Nanobody mutations against yeast YDL144C

An arginine among acidic neighbours marked one end of the site on YDL144C, an uncharacterized Saccharomyces cerevisiae protein. Much of the rest lay along the end of a helix, where small side chains left the backbone accessible.

Target sequence: MSRILVIGAGGVGVITALSLWLKKESDVSLVVRSDYDRVLKHGYTIESCDYGRLEGWRPHHIYSSVEDAASAADNQGYNYIVVTTKNIIDGPVNSRVSNIIRPVLEKNKELHGPQLTTHILLVQNGIDIEKEIWAEFPREQYRYTVLSGIQLIGSTKIGSGHISQVGQDHLSCGAFDPQDAAAIQAANDFVRMYSNEGQNFVEFDPRVRYSRWKKLLYNAAINTSTALVGLDVPRCLEFGVNKKSTEIEVFHPAMREIIAIAASEGIIIEEEFITMFTEITRKKVFKPSMCVDCEKGQLMELEVILGNPIRIAKRNGVATPTLSILYNLLVLVQAKLKERKGLLKFDEKTATLVDE

Starting nanobody (VHH): EVQLVESGGGLVKPGGSLRLSCAASGFTFSSYAAAWFRQAPGKEREFVSAISSGGRTVYADSVKGRFTISRDNAKNSLYLQMNSLRAEDTAVYYCAAKYPYTYNWGQYDYWGQGTLVTVSS

Modelled complex:
């Protein structure tokens, strides 16, 4: 029976833990930070289009921190670490994925040495998100694989210990390194452990890098634009000049730039997806996740969605006029959010940032 | 031994045309994505165009409408038809190939030695 630690107790993380728990093939632990006491005492209330209504639900184990999960007296080592947190690489140091997972990797190594391979599943947006893991955990010192989870789900924390899921759970899981046989096996095993036939949709993804670049068309053009202006997709499209300028002058050019950047990395994405992603939410009065994060006063996944592709473009000589404008304006929005959180201070008397 | 060998470079006047070729050997070219990059003197290498194994094409904005990438898998060859050439197209042009399912630290797996294109009066 696989021992699984899910890190992140937002809408995605809780539904991930629930799906694994329902399958009854895994020992499921969940890191629950701000809601820990509430969930310990009362459990979760979950309203799921896939799994129905549950009250008082908990996975097999809950912890208030990753450090507590790693140091638990009954911890026998985790086979999987599933990271569902937002990846805010320009945020606080403790929000870095490598720092989040380090206590578990160190404990697994202490308990089992080379006998336990740790499977790190990143259920996060963006591209190049695995590079930090490779850089911080040399393979000669650590036994692990890195897996990609692309989850398309409408799941939101609507209150302390309350989760609402309104869109069917679609998960694509694969290996970042498609030549790593252990990673491929671990991804297939996770697909089996996560699948609840007739209740969700989960599949093995043999082309993780292609899939992430393809999804980036939506994230880099639409998530970013909606976050910048605070509008849902239908409003962005209808409010444009002649009801056309948003898609013609913003969405499509941004998506074409992503396609060129991906091609400069050897990944060819079909131009037909520009139309597909423009239309997929045209009639859905929802705000994409980055827009929602911004409205909640939470930091955005700005660097993995826009910063990383722009850095690749600079390296490869690809022009990004549309993405660069979006990025630089969103850097200002991100700074505003950081200021509200006390992570950035502006001295109004000198009109300068306060150095730390 | 894997090789990519470019040919067809030379001196051409502005507004002229030139066709570059890249001959591939030592691997199954038909399974690879292929691309052209260029590097002008004193500048960093820049992306020009790419083509998938199935024939889908992508162009940098600076060459779109003037350049056409194509491939002939039976001849293990990649081509770049360059029309309406400008002085800023002067560069060494490199052929590159990538197996799209291989994870590696570099973007493209194999590179040619380059062929010089000079656009001047």
């Amino acid at each position: 029976m696989s021992r699984i630690l899910v890190i992140g107790a937002g809408g995605v993380g809780v539904i991930t833990a629930l799906s694994l728990w329902l399958k009854k093939e895994s020992d499921v632990s969940l890191v629950v930070r701000s809601d820990y006491d509430r969930v310990l005492k009362h459990g979760y209330t979950i309203e799921s289009c896939d799994y129905g209504r549950l009250e008082g639900w908990r996975p097999h184990h809950i912890y208030s921190s990753v450090e507590d999960a790693a140091s638990a007296a009954d911890n026998q080592g985790y086979n999987y670490i599933v990271v569902t947190t937002k990846n805010i690489i320009d945020g606080p140091v403790n929000s870095r994925v490598s720092n989040i997972i380090r206590p578990v990797l160190e404990k697994n190594k202490e308990l089992h040495g080379p006998q336990l391979t740790t499977h790190i599943l990143l259920v996060q947006n963006g591209i190049d998100i695995e590079k930090e893991i490779w850089a911080e955990f040399p393979r000669e010192q650590y036994r692990y694989t890195v897996l990609s989870g692309i989850q398309l789900i409408g799941s939101t924390k609507i209150g302390s210990g309350h989760i609402s899921q309104v869109g069917q759970d679609h998960l694509s899981c694969g290996a970042f390194d498609p030549q790593d046989a252990a990673a491929i096996q671990a991804a297939n095993d996770f697909v089996r452990m996560y699948s609840n036939e007739g209740q969700n949709f989960v599949e093995f993804d043999p082309r993780v890098r292609y899939s992430r670049w393809k999804k980036l068309l939506y994230n880099a053009a639409i998530n970013t634009s909606t976050a910048l202006v605070g509008l849902d997709v239908p409003r962005c499209l209808e409010f444009g000049v002649n009801k056309k300028s948003t898609e013609i002058e913003v969405f499509h050019p941004a998506m074409r730039e992503i396609i060129a950047i991906a091609a400069s990395e050897g990944i060819i994405i079909e131009e037909e997806f520009i139309t597909m992603f423009t239309e997929i939410t045209r009639k859905k009065v929802f705000k994409p996740s980055m827009c929602v994060d911004c409205e909640k006063g939470q930091l955005m996944e700005l660097e993995v969605i826009l910063g990383n592709p722009i850095r690749i473009a600079k390296r490869n000589g690809v022009a990004t006029p549309t993405l660069s404008i979006l990025y630089n304006l969103l850097v200002l929005v991100q700074a505003k959010l950081k200021e509200r959180k006390g992570l950035l201070k502006f001295d109004e008397k000198t009109a300068t940032l306060v150095d730390e | 031994e894997v090789q990519l060998v470019e040919s067809g470079g030379g001196l051409v006047k502005p507004g002229g045309s030139l066709r570059l070729s890249c001959a591939a050997s030592g691997f199954t070219f038909s399974s690879y994505a292929a691309a052209w990059f260029r590097q002008a003197p004193g500048k960093e290498r820049e992306f020009v165009s790419a083509i998938s194994s199935g024939g889908r094409t992508v162009y940098a904005d600076s060459v779109k409408g003037r350049f056409t990438i194509s491939r002939d898998n039976a001849k293990n060859s990649l081509y770049l038809q360059m029309n309406s050439l400008r002085a800023e197209d002067t560069a060494v042009y490199y052929c590159a190939a990538k197996y799209p399912y291989t994870y590696n630290w570099g973007q493209y797996d194999y590179w040619g030695q380059g062929t010089l294109v000079t656009v001047s009066s």

All structures and effects on binding here were computed, so they are plausible estimates rather than measurements. Numbering is sequential along each chain; residues cited up to 121 are the binder's, and higher ones the target's.

At the start, the binder's Phe37, Phe47 and Val58 covered the target helix from Ile259 to Ser264. In CDR3, Tyr103 lay against target Phe176, Asp177, Pro178 and Arg209 and hydrogen-bonded to Glu130. The best design at each point served as the baseline.

1. With Y101K/N104D in CDR3, the predicted hold on the target probably loosened, and the baseline stayed. Tyr101 had rested against target Arg207, while Asn104 had no stable partner. The mutant could not be placed reliably, so its contacts offered no explanation.

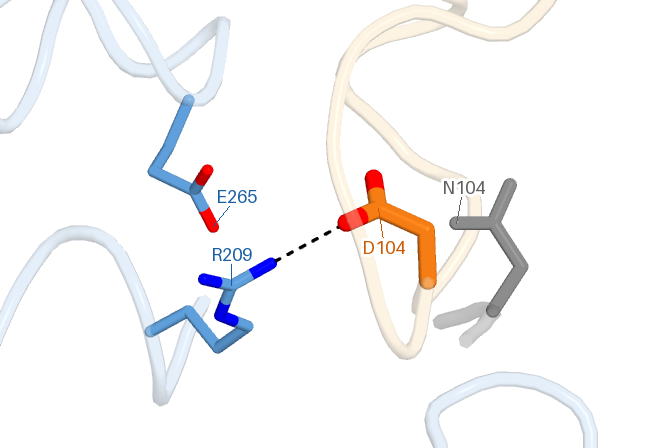
N104D near target Arg209 and Glu265, with the old side chain gray, the new one orange and target residues blue. Here and below, any dashes link polar atoms that lie close in one sampled model; a bond that most other predictions lack is treated as absent in the text.

2. Against the baseline, Y101R was predicted to make a better binder, and it was kept. Arg101 gave up the tyrosine's contact with target Arg207 and only grazed Pro178 and Gln179. Binder Trp105 settled against Glu130, while Tyr103 lost its hydrogen bond there. The benefit may have come from the loop rearranging.

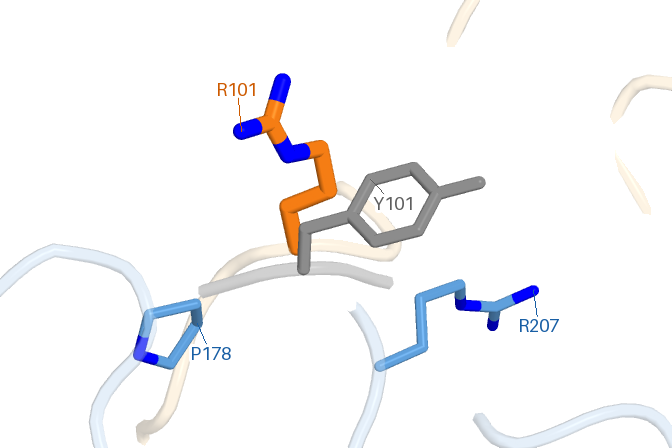
Y101R with target Pro178 and Arg207.

3. The K98Q/R101F/Y103Q/Q107Y mutant was expected to bind far less tightly than the baseline, and was dropped. Lys98 had touched target Gly266, and Tyr103 had fitted between Phe176 and Arg209; the other two CDR3 positions made only glancing contact. No dependable binding mode emerged. Losing the Tyr103 ring was a plausible cause, though not isolated.

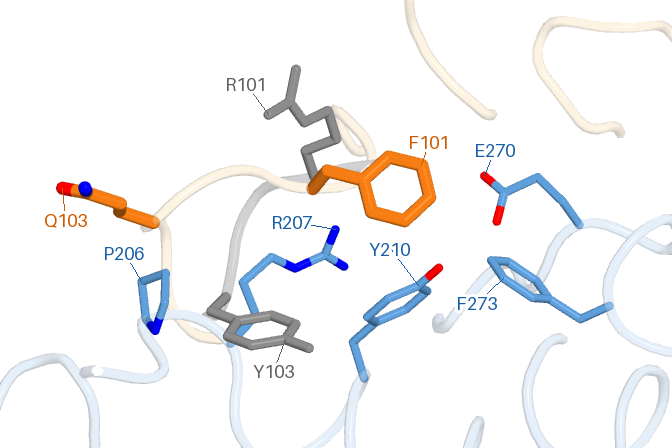
Y103Q/R101F with target Pro206, Arg207, Tyr210, Glu270 and Phe273, the old binder overlaid on the new pose.

4. With S31D/A35S/Y99T/R101K/N104K, the modelled hold tightened greatly, giving a new baseline. Positions 31 and 35 in CDR1 and 99 in CDR3 still had no lasting contact, and Lys101 brushed the target as arginine had. Lys104 gained a backbone hydrogen bond to target Arg209, Gly106 one to Glu265, and Tyr108 bonded to the Gly266 backbone. Tyr103 also packed against Glu130. This suggested a better-seated CDR3, with no single mutation demonstrably responsible.

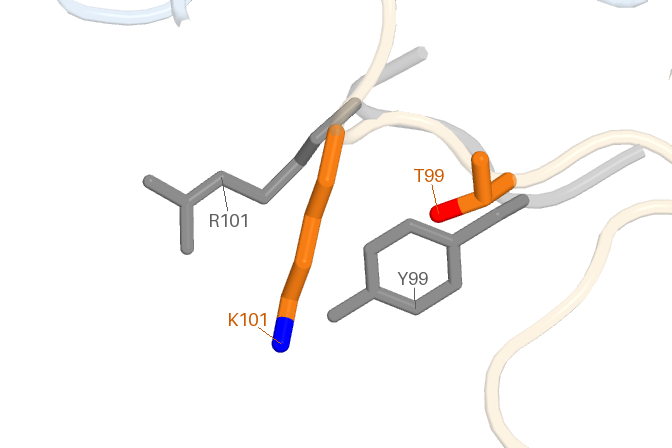
R101K/Y99T, with no target residue near enough to draw.

5. S52M/Y103K was predicted to leave a far poorer binder, and was discarded. Ser52 in CDR2 had sat against target Ile268, and Tyr103 had both packed and hydrogen-bonded at Glu130. The mutant's placement was uncertain. Methionine may have crowded Ile268, or flexible lysine may have been a poor substitute for a ring beside positive Arg209.

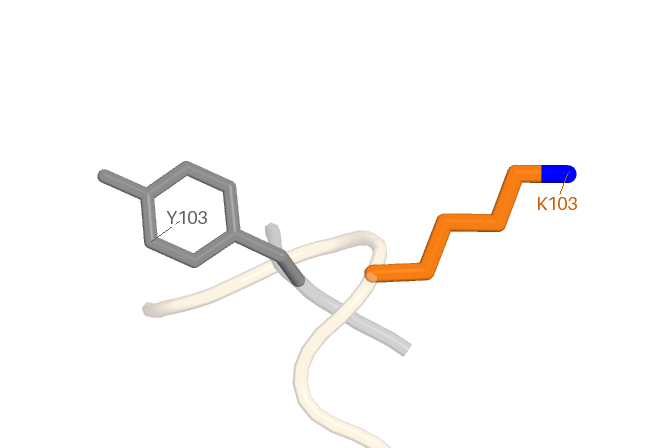
Y103K, the old binder overlaid on the new pose, with no target residue in drawing range.

6. The S35A/Q107E/Y108W mutant was expected to bind slightly more tightly, and became the baseline. In CDR3, Tyr108 had hydrogen-bonded to the backbone of target Ala263 and Gly266. Trp108 bonded to the Ser264 backbone instead and spread across Ser264, Glu265 and Gly266, so its broader ring perhaps covered the helix end better. Binder Lys98 traded packing at Gly266 for a bond to the Glu265 backbone. Ala35 and Glu107 had no consistent partners.

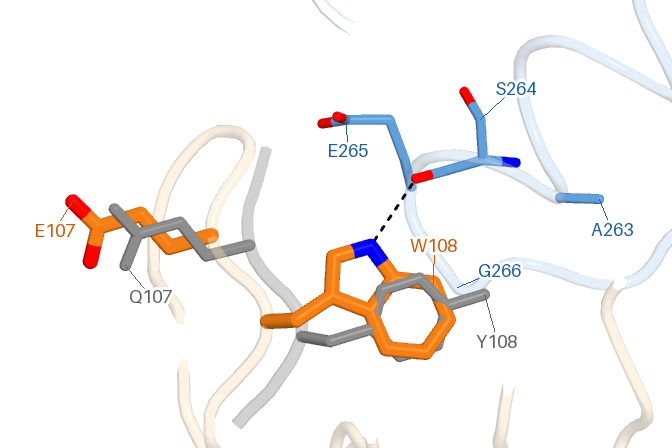
Y108W/Q107E with target Ala263, Ser264, Glu265 and Gly266.

7. With S52L/R56N/K98N, the computed hold loosened sharply, and the baseline stood. The mutations removed the salt bridges from CDR2 Arg56 to target Glu270 and Glu272, enlarged the residue against Ile268, and shortened the one reaching the Glu265 backbone. Any of these could have mattered, as no convincing complex was obtained.

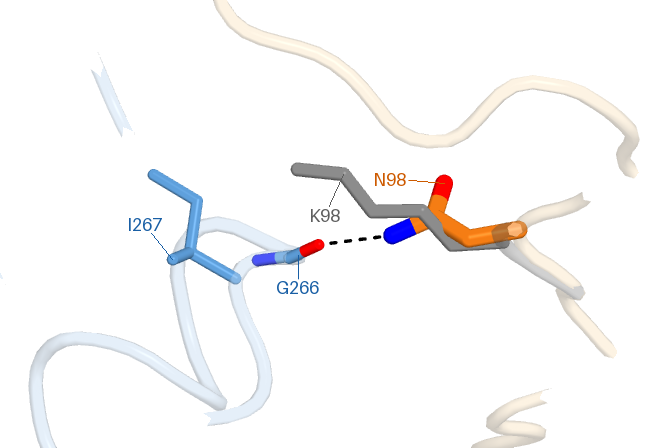
K98N with target Gly266 and Ile267, the old binder overlaid on the new pose.

8. D61E/T99N/E107Q was predicted to give a better binder, and was carried forward. Neither framework position 61 nor the two CDR3 positions engaged the target steadily, before or after. Binder Tyr103 gained a hydrogen bond to target Trp134, but the contacts otherwise left the improvement unexplained.

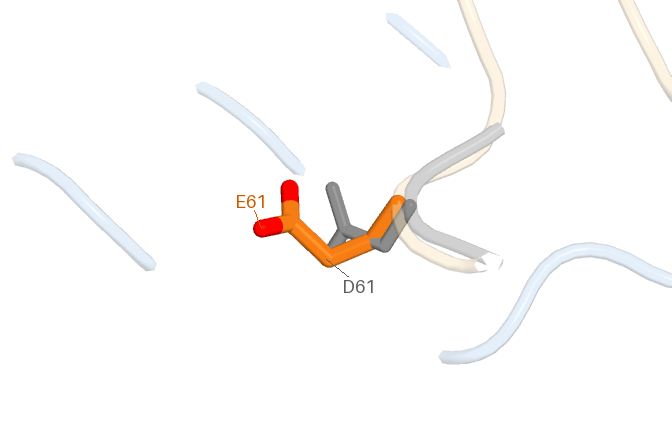
D61E, with no target residue close enough to show.

9. The K104P mutant was expected to bind far less tightly, and was rejected. Lys104 had only skimmed target Arg209 in this baseline, and proline made no stable contact. Neighbouring Tyr103 lost its Glu130 hydrogen bond and its packing against Phe176 and Pro178, gaining a backbone bond to Gln179, while Trp105 moved onto Asp128 and Glu130. Proline restricts the backbone, so it likely distorted CDR3.

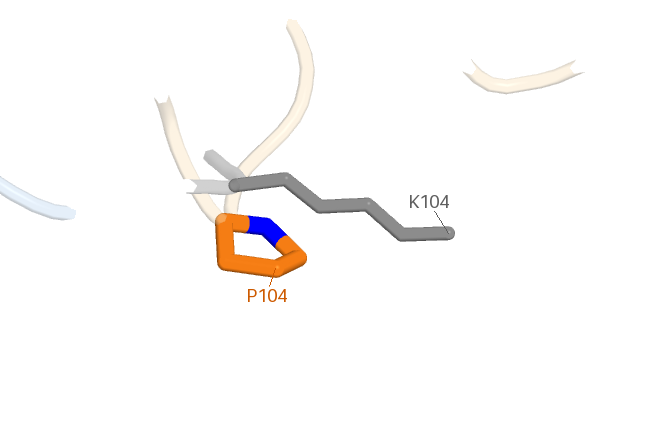
K104P, with no target residue near enough to draw.

10. With R56I/V58L/Y103F/W105Q/W108H, the predicted hold weakened greatly, leaving the baseline unchanged. Isoleucine could not keep the Arg56 salt bridge to target Glu270, and phenylalanine lacked the hydroxyl of Tyr103, which had bonded to Glu130 and Trp134. Both tryptophans shrank, and leucine added bulk where Val58 had met the helix. Without a trustworthy structure, the causes remained unresolved.

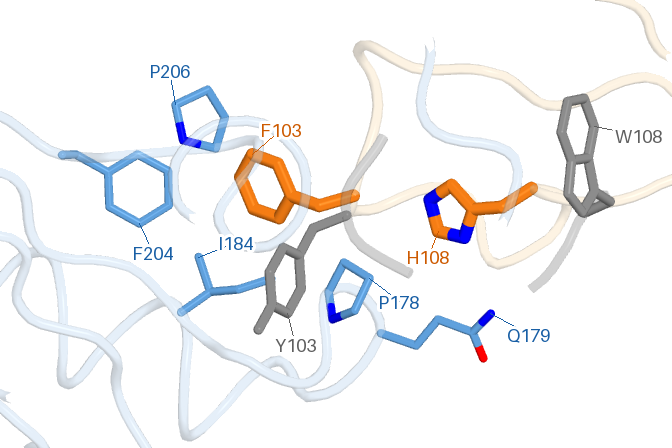
Y103F/W108H with target Pro178, Gln179, Ile184, Phe204 and Pro206, the old binder overlaid on the new pose.

11. A33Y/T102L/Y103M/K104E/W108L was predicted to produce a much poorer binder, and was set aside. Met103 touched only target Trp134 and Asp177, and Leu108 lost the helix end altogether. Glu104 formed a salt bridge with Arg209 but sat near the like charges of Asp128 and Glu265. Leu102 kept the Gln179 contact. New contacts from CDR1 Tyr33 to Ala263, Gly266 and Ile268 apparently could not offset the CDR3 losses.

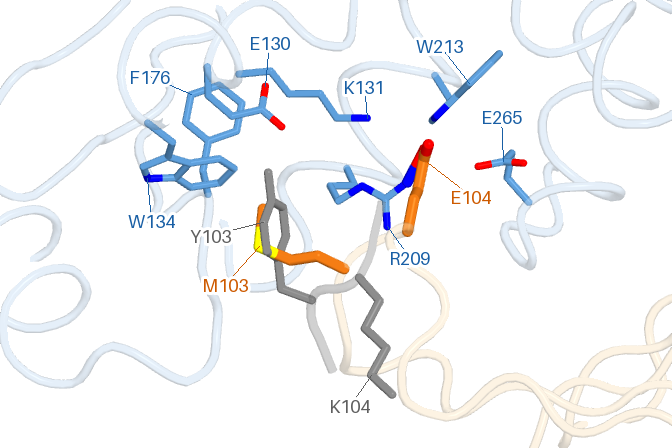
Y103M/K104E with target Glu130, Lys131, Trp134, Phe176, Arg209, Trp213 and Glu265.

12. The D31S/A33V/G54E/E61D/K64R mutant was expected to bind more tightly, and became the baseline. Ala33 had scarcely reached target Gly266, whereas Val33 packed against it and Ile268. Framework Lys64 had sat near positive Arg256, whereas Arg64 formed a salt bridge with Glu271. Better packing and charge pairing may both have helped. Binder Trp105 also gained packing at Glu130, and the other mutated positions made no steady contact.

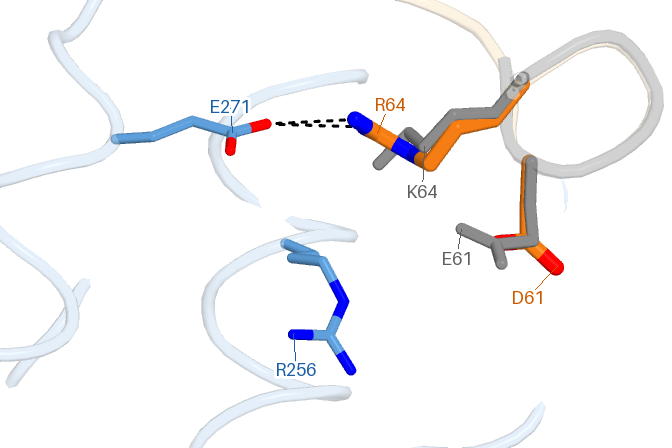
K64R/E61D with target Arg256 and Glu271.

13. With V58K in CDR2, the modelled hold loosened severely, so valine stayed. Lysine kept the contacts with target Ile259, Ala263 and Ile268, reached Glu270 and bonded to the Ile269 backbone. However, binder Val33 lost Ile268, Phe47 lost its backbone bond to Gly317, and Tyr103 its bond to Trp134. A long, charged side chain on this nonpolar patch probably unsettled the wider interface.

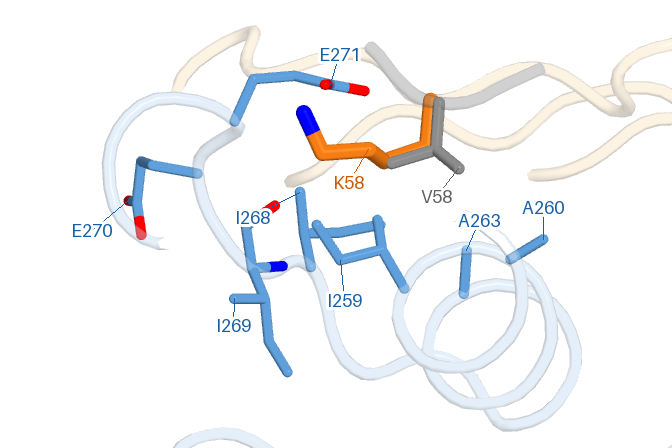
V58K with target Ile259, Ala260, Ala263 and Ile268 through Glu271.

14. W105A was predicted to leave binding about unchanged, and the baseline was retained. In CDR3, Trp105 had hydrogen-bonded to target Glu130 and lain against it, Lys131 and Trp134. Alanine merely brushed Lys131, Arg209 and Glu265, and Tyr103 lost its Trp134 bond and Phe176 contact. These interactions therefore seemed dispensable, despite the tryptophan's size.

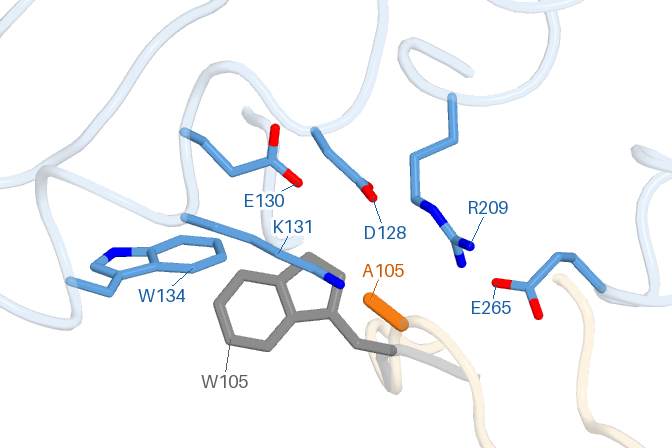
W105A with target Asp128, Glu130, Lys131, Trp134, Arg209 and Glu265.

Mutant 12 was best overall, with a confidently modelled interface and far better predicted binding than the start. Its net mutations were A33V/G54E/K64R/Y99N/Y101K/N104K/Y108W.

Final sequence: EVQLVESGGGLVKPGGSLRLSCAASGFTFSSYVAAWFRQAPGKEREFVSAISSEGRTVYADSVRGRFTISRDNAKNSLYLQMNSLRAEDTAVYYCAAKNPKTYKWGQWDYWGQGTLVTVSS

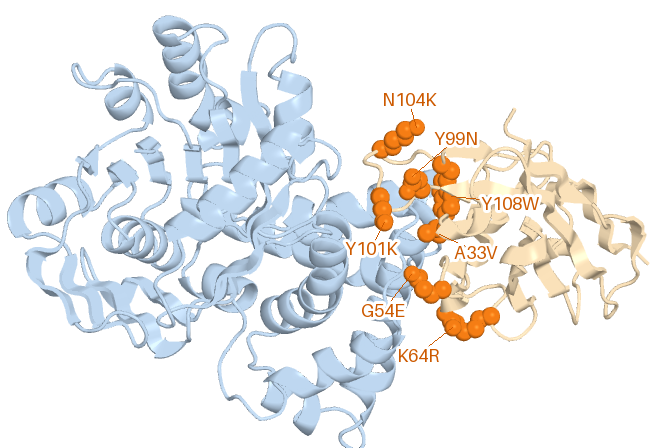
The final complex, with the target pale blue, the binder pale orange and side chains differing from the start as orange spheres.

The predictions favored nonpolar cover for the target's Ile259 to Ile268 stretch, supplied by binder Val33, Phe37, Phe47, Val58 and a large, hydrogen-bonding aromatic at 108. They also favored arginines at 56 and 64 facing target Glu270 and Glu271, a small Ser52, Lys98 reaching the Glu265 backbone, and Tyr103 with Lys104 beside target Arg209. Every replacement of Tyr103 fared far worse, though always alongside other mutations, while position 105 tolerated alanine. The clearest things to avoid were lysine at 58 and proline at 104, with weaker evidence against acidic residues at 104.